The target is a protein from an Acidobacteriota bacterium, annotated as containing a DnaB-like helicase N-terminal domain; the sequence here may be just one domain of it.

Target sequence: MDEAERHLSTAEMERSLLAALCASALDPQTHAEILERLAVHTYANPDHKVIFGALLKMPRASAQHIRETLSARLTLLGFPDIDVEPIFELAPPSPERIRTLLHQLSR

The binder is an antibody Fv, numbered sequentially along each chain.

Starting design: VH: EVQLVESGGGLVQPGGSLRLSCAASGFNFSKAATSWVRQAPGKGLEWVATILRKGNDTYYLDSVKGRFTISRDSSKNTLYLQMNSLRAEDTAVYYCAPRTRGRPEYWGQGTLVTVSS VL: DIQMTQSPSSLSASVGDRVTITCKASQNIDLSFAWYQQKPGKAPKTLIYLIDTLHTGVPSRFSGSGSGTDFTLTISSLQPEDFATYFCLQHYNGGMTFGQGTKVEIK

The site combines helical target residues, including Pro46, Asp47, Lys49, Val50, Leu76 and Leu77, with a loop running from Gly78 through Phe79, Pro80 and Asp81 to Ile82. Every structure and outcome below is computed, and none has been measured. Each variant is built on the baseline, meaning the best design up to that point.

## Variant 1: CDR-H3 and CDR-L1

Lysine in place of heavy-chain Arg101, alanine in place of heavy-chain Gly102 and glutamate in place of light-chain Asp30 are together predicted to be advantageous, and become the baseline.

Lys101 keeps the backbone hydrogen bond to target Asp81 and lies against Asp47, Asp81 and Ile82, while heavy-chain Arg103 takes over Arg101's Pro46 contact and Asp47 salt bridge. Ala102 swaps glycine's bond to Asp81 for one to Asp47 and adds packing against Pro46, Asp47 and Phe79. Glu30 trades a salt bridge with target Lys57 for contact with Leu77. Fuller packing by CDR-H3 may explain the gain, though no substitution is isolated.

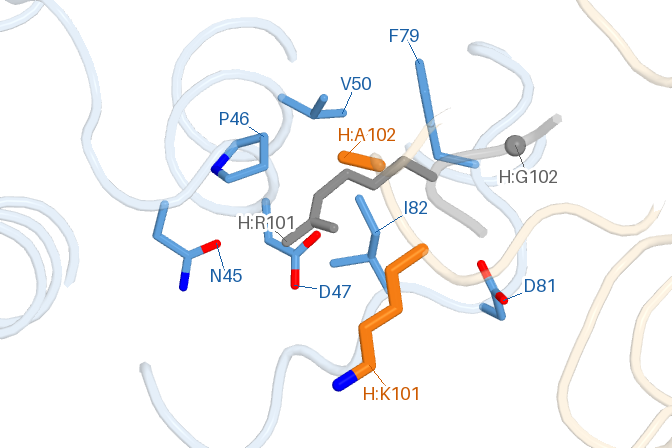
Lysine in place of heavy-chain Arg101 and alanine in place of Gly102, near target Pro46, Asp47, Phe79 and Asp81, with old side chains gray, new ones orange and target residues blue. Throughout, dashed lines are the polar contacts of just the one model drawn; the text follows the consensus of the predictions, so the two can differ.

## Variant 2: position 53 of each chain

With proline in place of heavy-chain Arg53 and asparagine in place of light-chain Thr53, the design is superior by the score, and both carry forward.

Pro53 rests on target Pro80, whereas the arginine lay against Asp81. Asn53 hydrogen-bonds to target Lys49 just as threonine did, and heavy-chain Arg99 gains contact with Phe79. The extra packing on this nonpolar stretch of loop plausibly helps.

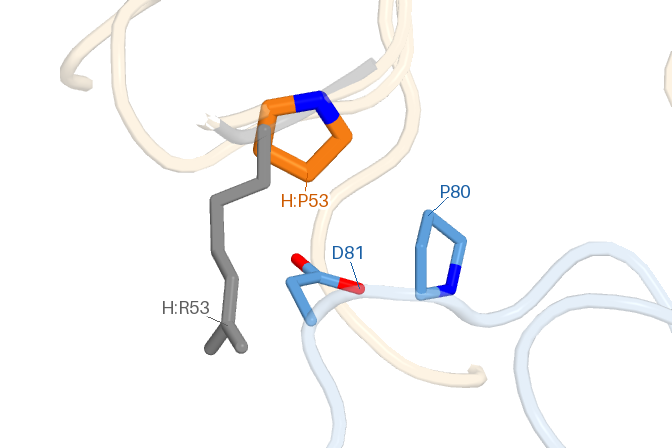
Proline in place of heavy-chain Arg53, with target Pro80 and Asp81.

## Variant 3: CDR-H1 and CDR-H2

Three heavy-chain substitutions, isoleucine in place of Asn28, leucine in place of Phe29 and asparagine in place of Leu52, are predicted to be very damaging. The baseline stands.

Asn52 lacks leucine's contact with target Pro80, and heavy-chain Ala33 and Pro53 lose theirs too. Positions 28 and 29 make no steady target contact before or after, but could act through loop shape. The uncovered Pro80 is a likely cost, with no single substitution clearly responsible.

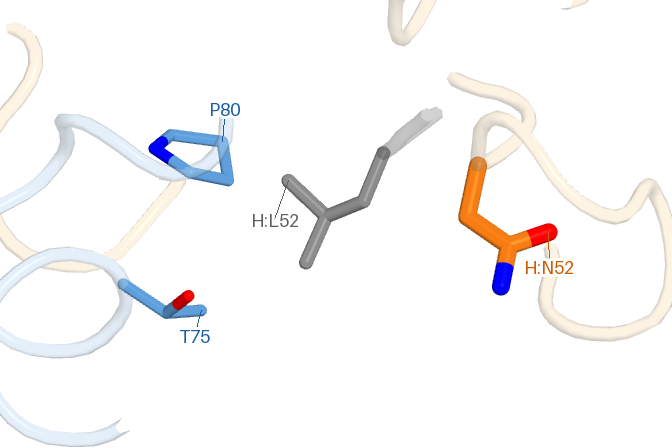
Asparagine in place of heavy-chain Leu52, with target Thr75 and Pro80.

## Variant 4: CDR-H3, CDR-L1 and CDR-L2

This variant has proline in place of heavy-chain Arg99, histidine in place of light-chain Leu31 and isoleucine in place of light-chain Leu50. It is far inferior by the score and is dropped.

Arg99 hydrogen-bonded to the backbone of target Gly78 and leaned on Phe79; proline, which has no hydrogen-bond donor, only grazes Asp81. His31 keeps target Lys49 but loses Val50, and Ile50 loses both its packing and its backbone bond with Lys49. Loop and helix contacts thus thin out together.

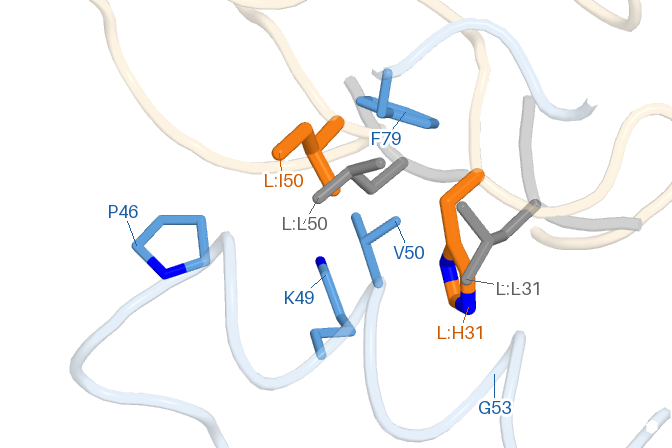
Isoleucine in place of light-chain Leu50 and histidine in place of Leu31, with target Pro46, Lys49, Val50 and Phe79.

## Variant 5: CDR-L2 and CDR-L3

On the light chain, isoleucine in place of Leu50 and asparagine in place of Tyr92 are predicted to be strongly damaging, so neither is kept.

Ile50 still meets target Pro46, Lys49, Val50 and Phe79, but its backbone bond to Lys49 goes, as does the bond from light-chain Asn53. Tyr92 covered target Leu76 and Leu77, which the small, polar asparagine scarcely reaches. Either change could account for the decline.

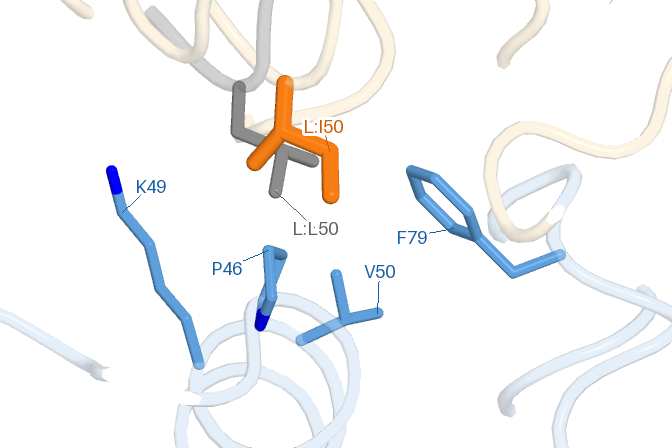
Isoleucine in place of light-chain Leu50, with target Pro46, Lys49, Val50 and Phe79.

## Variant 6: CDR-H3 and CDR-L2

The heavy chain takes tyrosine in place of Thr100, glycine in place of Lys101 and tyrosine in place of Arg103, and the light chain takes threonine in place of Asn53. The result is inferior by the score, leaving the baseline unchanged.

Gly101 retains the backbone bond to target Asp81 but loses lysine's packing. Tyr103 still touches Pro46 but, being uncharged, cannot form the Asp47 salt bridge. These losses seem the likelier causes, since contacts at the other two positions stay the same.

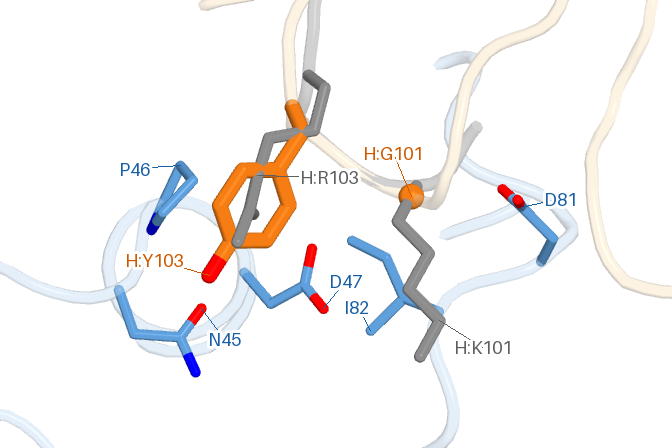
Glycine in place of heavy-chain Lys101 and tyrosine in place of Arg103, with target Pro46, Asp47, Asp81 and Ile82.

## Variant 7: heavy-chain positions 52 and 99

Arginine in place of heavy-chain Leu52, paired with isoleucine in place of heavy-chain Arg99, is predicted to be highly damaging and is discarded.

Arg52 keeps target Pro80 and adds Thr75. Ile99, however, makes neither the Gly78 bond nor the Phe79 contact, and heavy-chain Lys101 slips off Asp81 and Ile82. This suggests that hydrophobic bulk cannot replace arginine's reach and hydrogen bonding.

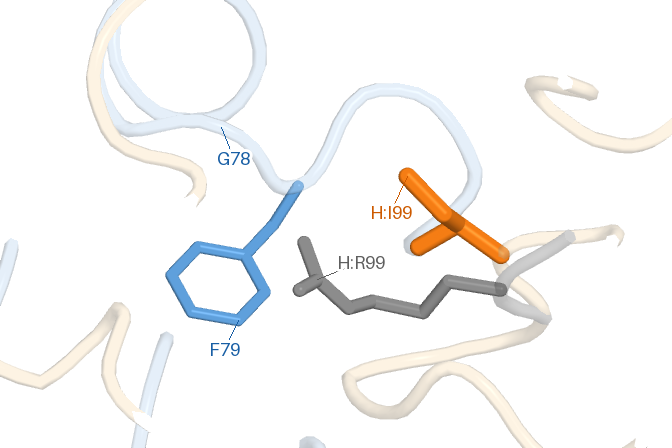
Isoleucine in place of heavy-chain Arg99, with target Gly78 and Phe79.

## Variant 8: CDR-H3, CDR-L2 and CDR-L3

Here histidine in place of heavy-chain Arg99 joins three light-chain substitutions: leucine in place of Asp52, phenylalanine in place of His91 and isoleucine in place of Asn93. The set is far inferior by the score and is not retained.

No reliable pose emerges, so only the old contacts can be read. Besides Arg99's loop contacts, Asp52 formed a salt bridge with target Lys49, His91 lay on Phe79, and Asn93 bonded backbone to backbone with Leu76. Leucine cannot supply that salt bridge, but the cause remains unresolved.

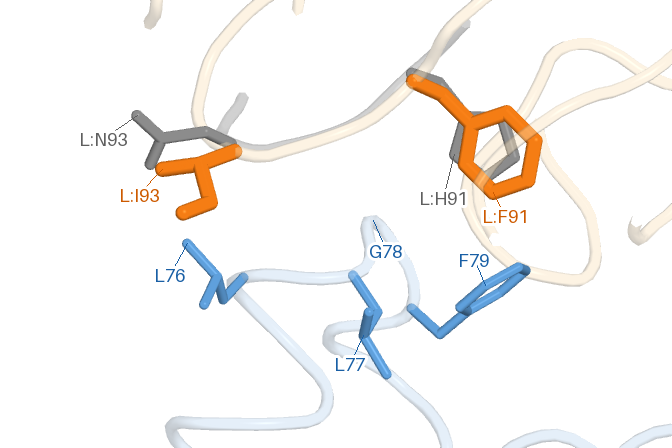
Isoleucine in place of light-chain Asn93 and phenylalanine in place of His91, overlaid on the baseline pose beside target Leu76, Leu77, Gly78 and Phe79.

## Variant 9: CDR-L1 and CDR-L3

Alanine in place of light-chain Leu31 and glutamate in place of light-chain Tyr92 are predicted to be severely damaging. The baseline stays.

The complex cannot be modelled with confidence. Leu31 covered target Lys49 and Val50, and Tyr92 covered Leu76 and Leu77. Shrinking one side chain and putting a charge beside two leucines probably strips away useful hydrophobic contact.

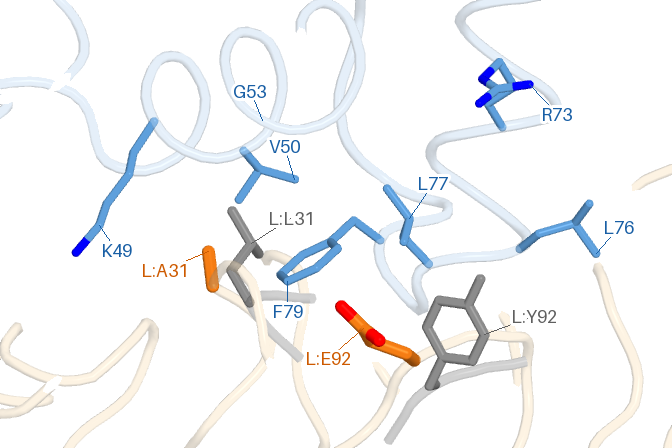
Glutamate in place of light-chain Tyr92 and alanine in place of Leu31, with target Lys49, Val50, Leu76 and Leu77.

## Variant 10: CDR-H3, CDR-L1 and framework

Threonine in place of Ala102 and asparagine in place of Arg103 on the heavy chain come with threonine in place of Ser32 and glutamate in place of Tyr49 on the light chain. This design is much inferior by the score and is set aside.

Its placement is uncertain. In the baseline, Ala102, Arg103 and Tyr49 all touch target Pro46, and Ser32 bonds to the Leu77 backbone. Surrounding the proline with more polar groups while removing the charge paired with Asp47 is a plausible explanation.

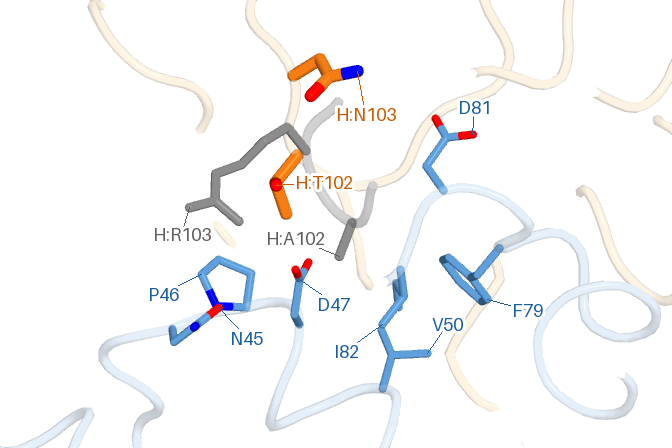
Threonine in place of heavy-chain Ala102 and asparagine in place of Arg103, with target Pro46, Asp47 and Phe79.

## Variant 11: CDR-H3, CDR-L1 and CDR-L3

The substitutions are lysine in place of heavy-chain Arg99, glutamate in place of heavy-chain Arg103, aspartate in place of light-chain Ser32 and phenylalanine in place of light-chain Tyr92. Together they are predicted to be very damaging, and none carries forward.

Again there is no dependable pose. Glu103 would face target Asp47 with a like charge, and aspartate lacks the hydroxyl serine can offer the Leu77 backbone. The milder substitutions at 99 and 92 cannot be judged in this company.

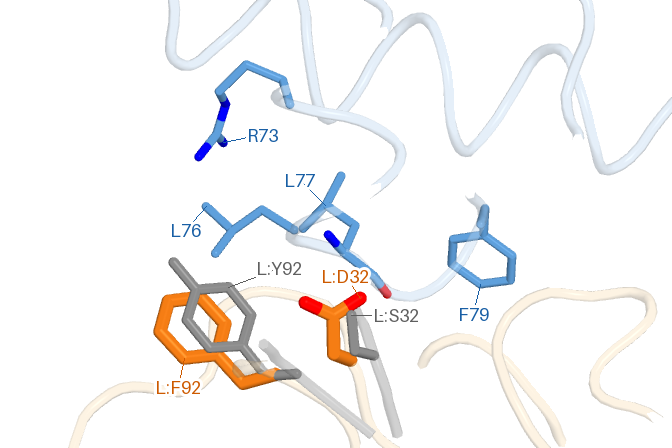
Phenylalanine in place of light-chain Tyr92 and aspartate in place of Ser32, overlaid on the baseline pose beside target Arg73, Leu76, Leu77 and Phe79.

## Variant 12: the heavy-chain loops

The heavy chain receives valine in place of Ala33, asparagine in place of Leu52, glycine in place of Asn56 and tyrosine in place of Thr100. Superior by the score, this becomes the baseline.

Val33 and Asn52 both touch target Pro80, as their predecessors did, while heavy-chain Pro53 lets go of it. Position 56 remains out of steady contact, and position 100 still just brushes Asp81. The larger valine may fit more snugly, but the contacts do not explain the gain. Asn52 and Tyr100 each appeared in an inferior variant, so their effects must be read in context.

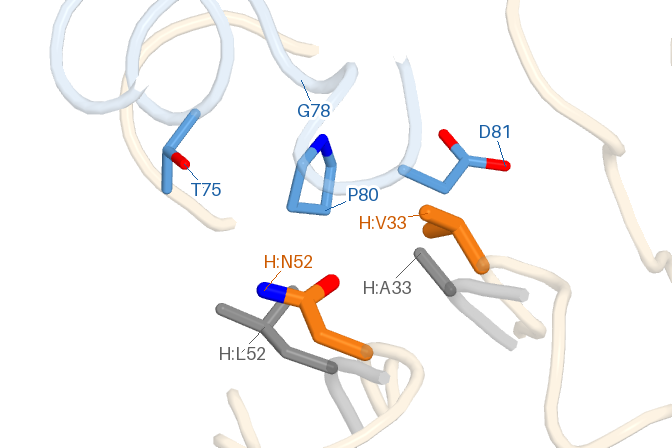
Valine in place of heavy-chain Ala33 and asparagine in place of Leu52, with target Thr75, Gly78, Pro80 and Asp81.

## Variant 13: CDR-H1, CDR-H3 and CDR-L2

Threonine in place of heavy-chain Val33, glycine in place of heavy-chain Arg99 and arginine in place of light-chain Asn53 are predicted to be strongly damaging and are left behind.

The binder shifts on the target. Thr33 hardly reaches Pro80, Gly99 loses Gly78 and Phe79, and Arg53 leaves Lys49 for Pro46 and the Tyr43 backbone. Heavy-chain Lys101 also releases Asp47 and Asp81. New contacts, including a salt bridge from heavy-chain Arg103 to Asp81, apparently do not compensate.

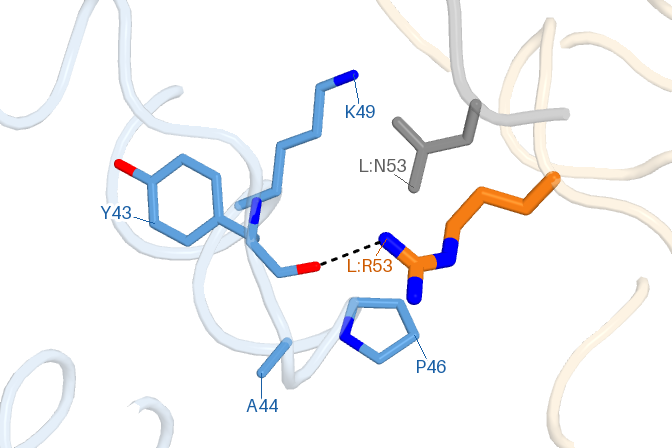
Arginine in place of light-chain Asn53, with target Tyr43, Pro46 and Lys49.

## Variant 14: CDR-L1 and framework

A light chain with valine in place of Ser32 and arginine in place of Tyr49 is inferior by the score, so the baseline holds.

Val32 touches target Leu77 but loses serine's hydrogen bond to its backbone. Arg49 meets Phe79 instead of Pro46, and light-chain Leu31 and Tyr92 lose Val50 and Leu76 respectively. The new packing seems a poor exchange for a hydrogen bond and a ring against proline.

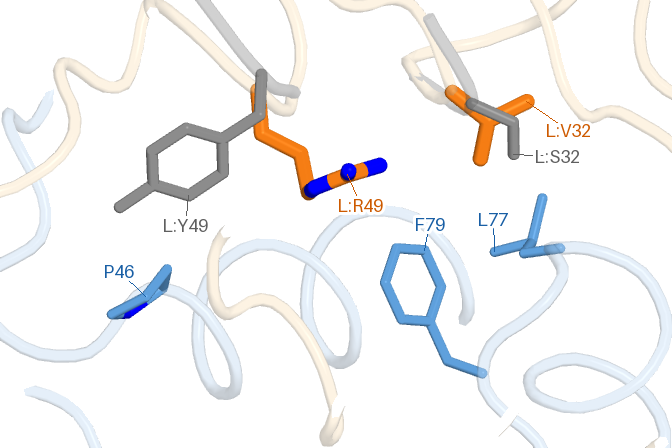
Valine in place of light-chain Ser32 and arginine in place of Tyr49, with target Pro46, Leu77 and Phe79.

## Variant 15: CDR-H3 and the light-chain loops

Valine in place of heavy-chain Ala102 accompanies three light-chain substitutions: glycine in place of Glu30, isoleucine in place of Leu50 and valine in place of Tyr92. The combination is predicted to be highly damaging and is not adopted.

Val102 adds target Ile82 and moves its backbone bond from Asp47 to Asp81, while heavy-chain Lys101 loses packing on both aspartates. Gly30 gives up Leu77 and the salt bridge that Glu30 makes with target Arg73 in this baseline. Ile50 loses Pro46 and Phe79, and Val92 only skims the leucines. The losses are too widespread to pin on one position.

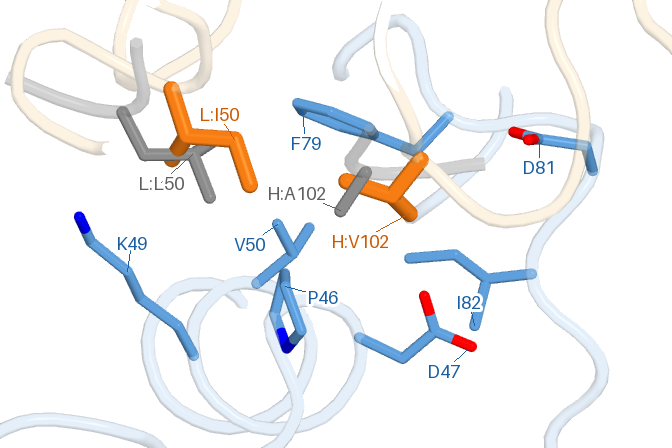
Valine in place of heavy-chain Ala102 and isoleucine in place of light-chain Leu50, with target Pro46, Asp47, Lys49, Phe79 and Asp81.

## What the predictions favor

The best design is variant 12, which includes the substitutions from variants 1 and 2. It is far superior to the start by the score, and its interface is predicted with confidence.

Final design: VH: EVQLVESGGGLVQPGGSLRLSCAASGFNFSKAVTSWVRQAPGKGLEWVATINPKGGDTYYLDSVKGRFTISRDSSKNTLYLQMNSLRAEDTAVYYCAPRYKARPEYWGQGTLVTVSS VL: DIQMTQSPSSLSASVGDRVTITCKASQNIELSFAWYQQKPGKAPKTLIYLIDNLHTGVPSRFSGSGSGTDFTLTISSLQPEDFATYFCLQHYNGGMTFGQGTKVEIK

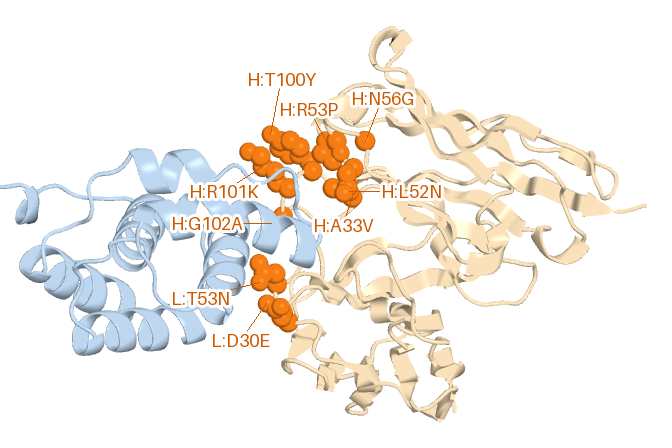
The whole final complex, with the target pale blue, the binder pale orange and side chains that differ from the start as orange spheres.

On the heavy chain, the predictions favor a compact nonpolar residue such as Val33 against target Pro80, and the long hydrogen-bond donor Arg99 at Gly78 and Phe79. Lys101 and a small Ala102 pack along the target and bond through backbone to Asp81 and Asp47, while positive Arg103 pairs with Asp47. Position 52 can be leucine or asparagine, given suitable neighbors.

On the light chain, they favor Leu31 and Leu50 on the helix around target Val50, and rings at Tyr49, His91 and Tyr92 against Pro46, Phe79 and the two leucines respectively. Acidic Glu30 and Asp52 meet Arg73 and Lys49, Asn53 also bonds to Lys49, and Ser32 and Asn93 bond to the target backbone at Leu77 and Leu76.

Every variant replacing heavy-chain Arg99 or Arg103, or light-chain Ser32, Leu50 or Tyr92, is predicted to be damaging, although those substitutions never come alone. The predictions argue against uncovering the hydrophobic patches, removing the positive charge beside target Asp47, or trading hydrogen bonds to the target backbone for bulk.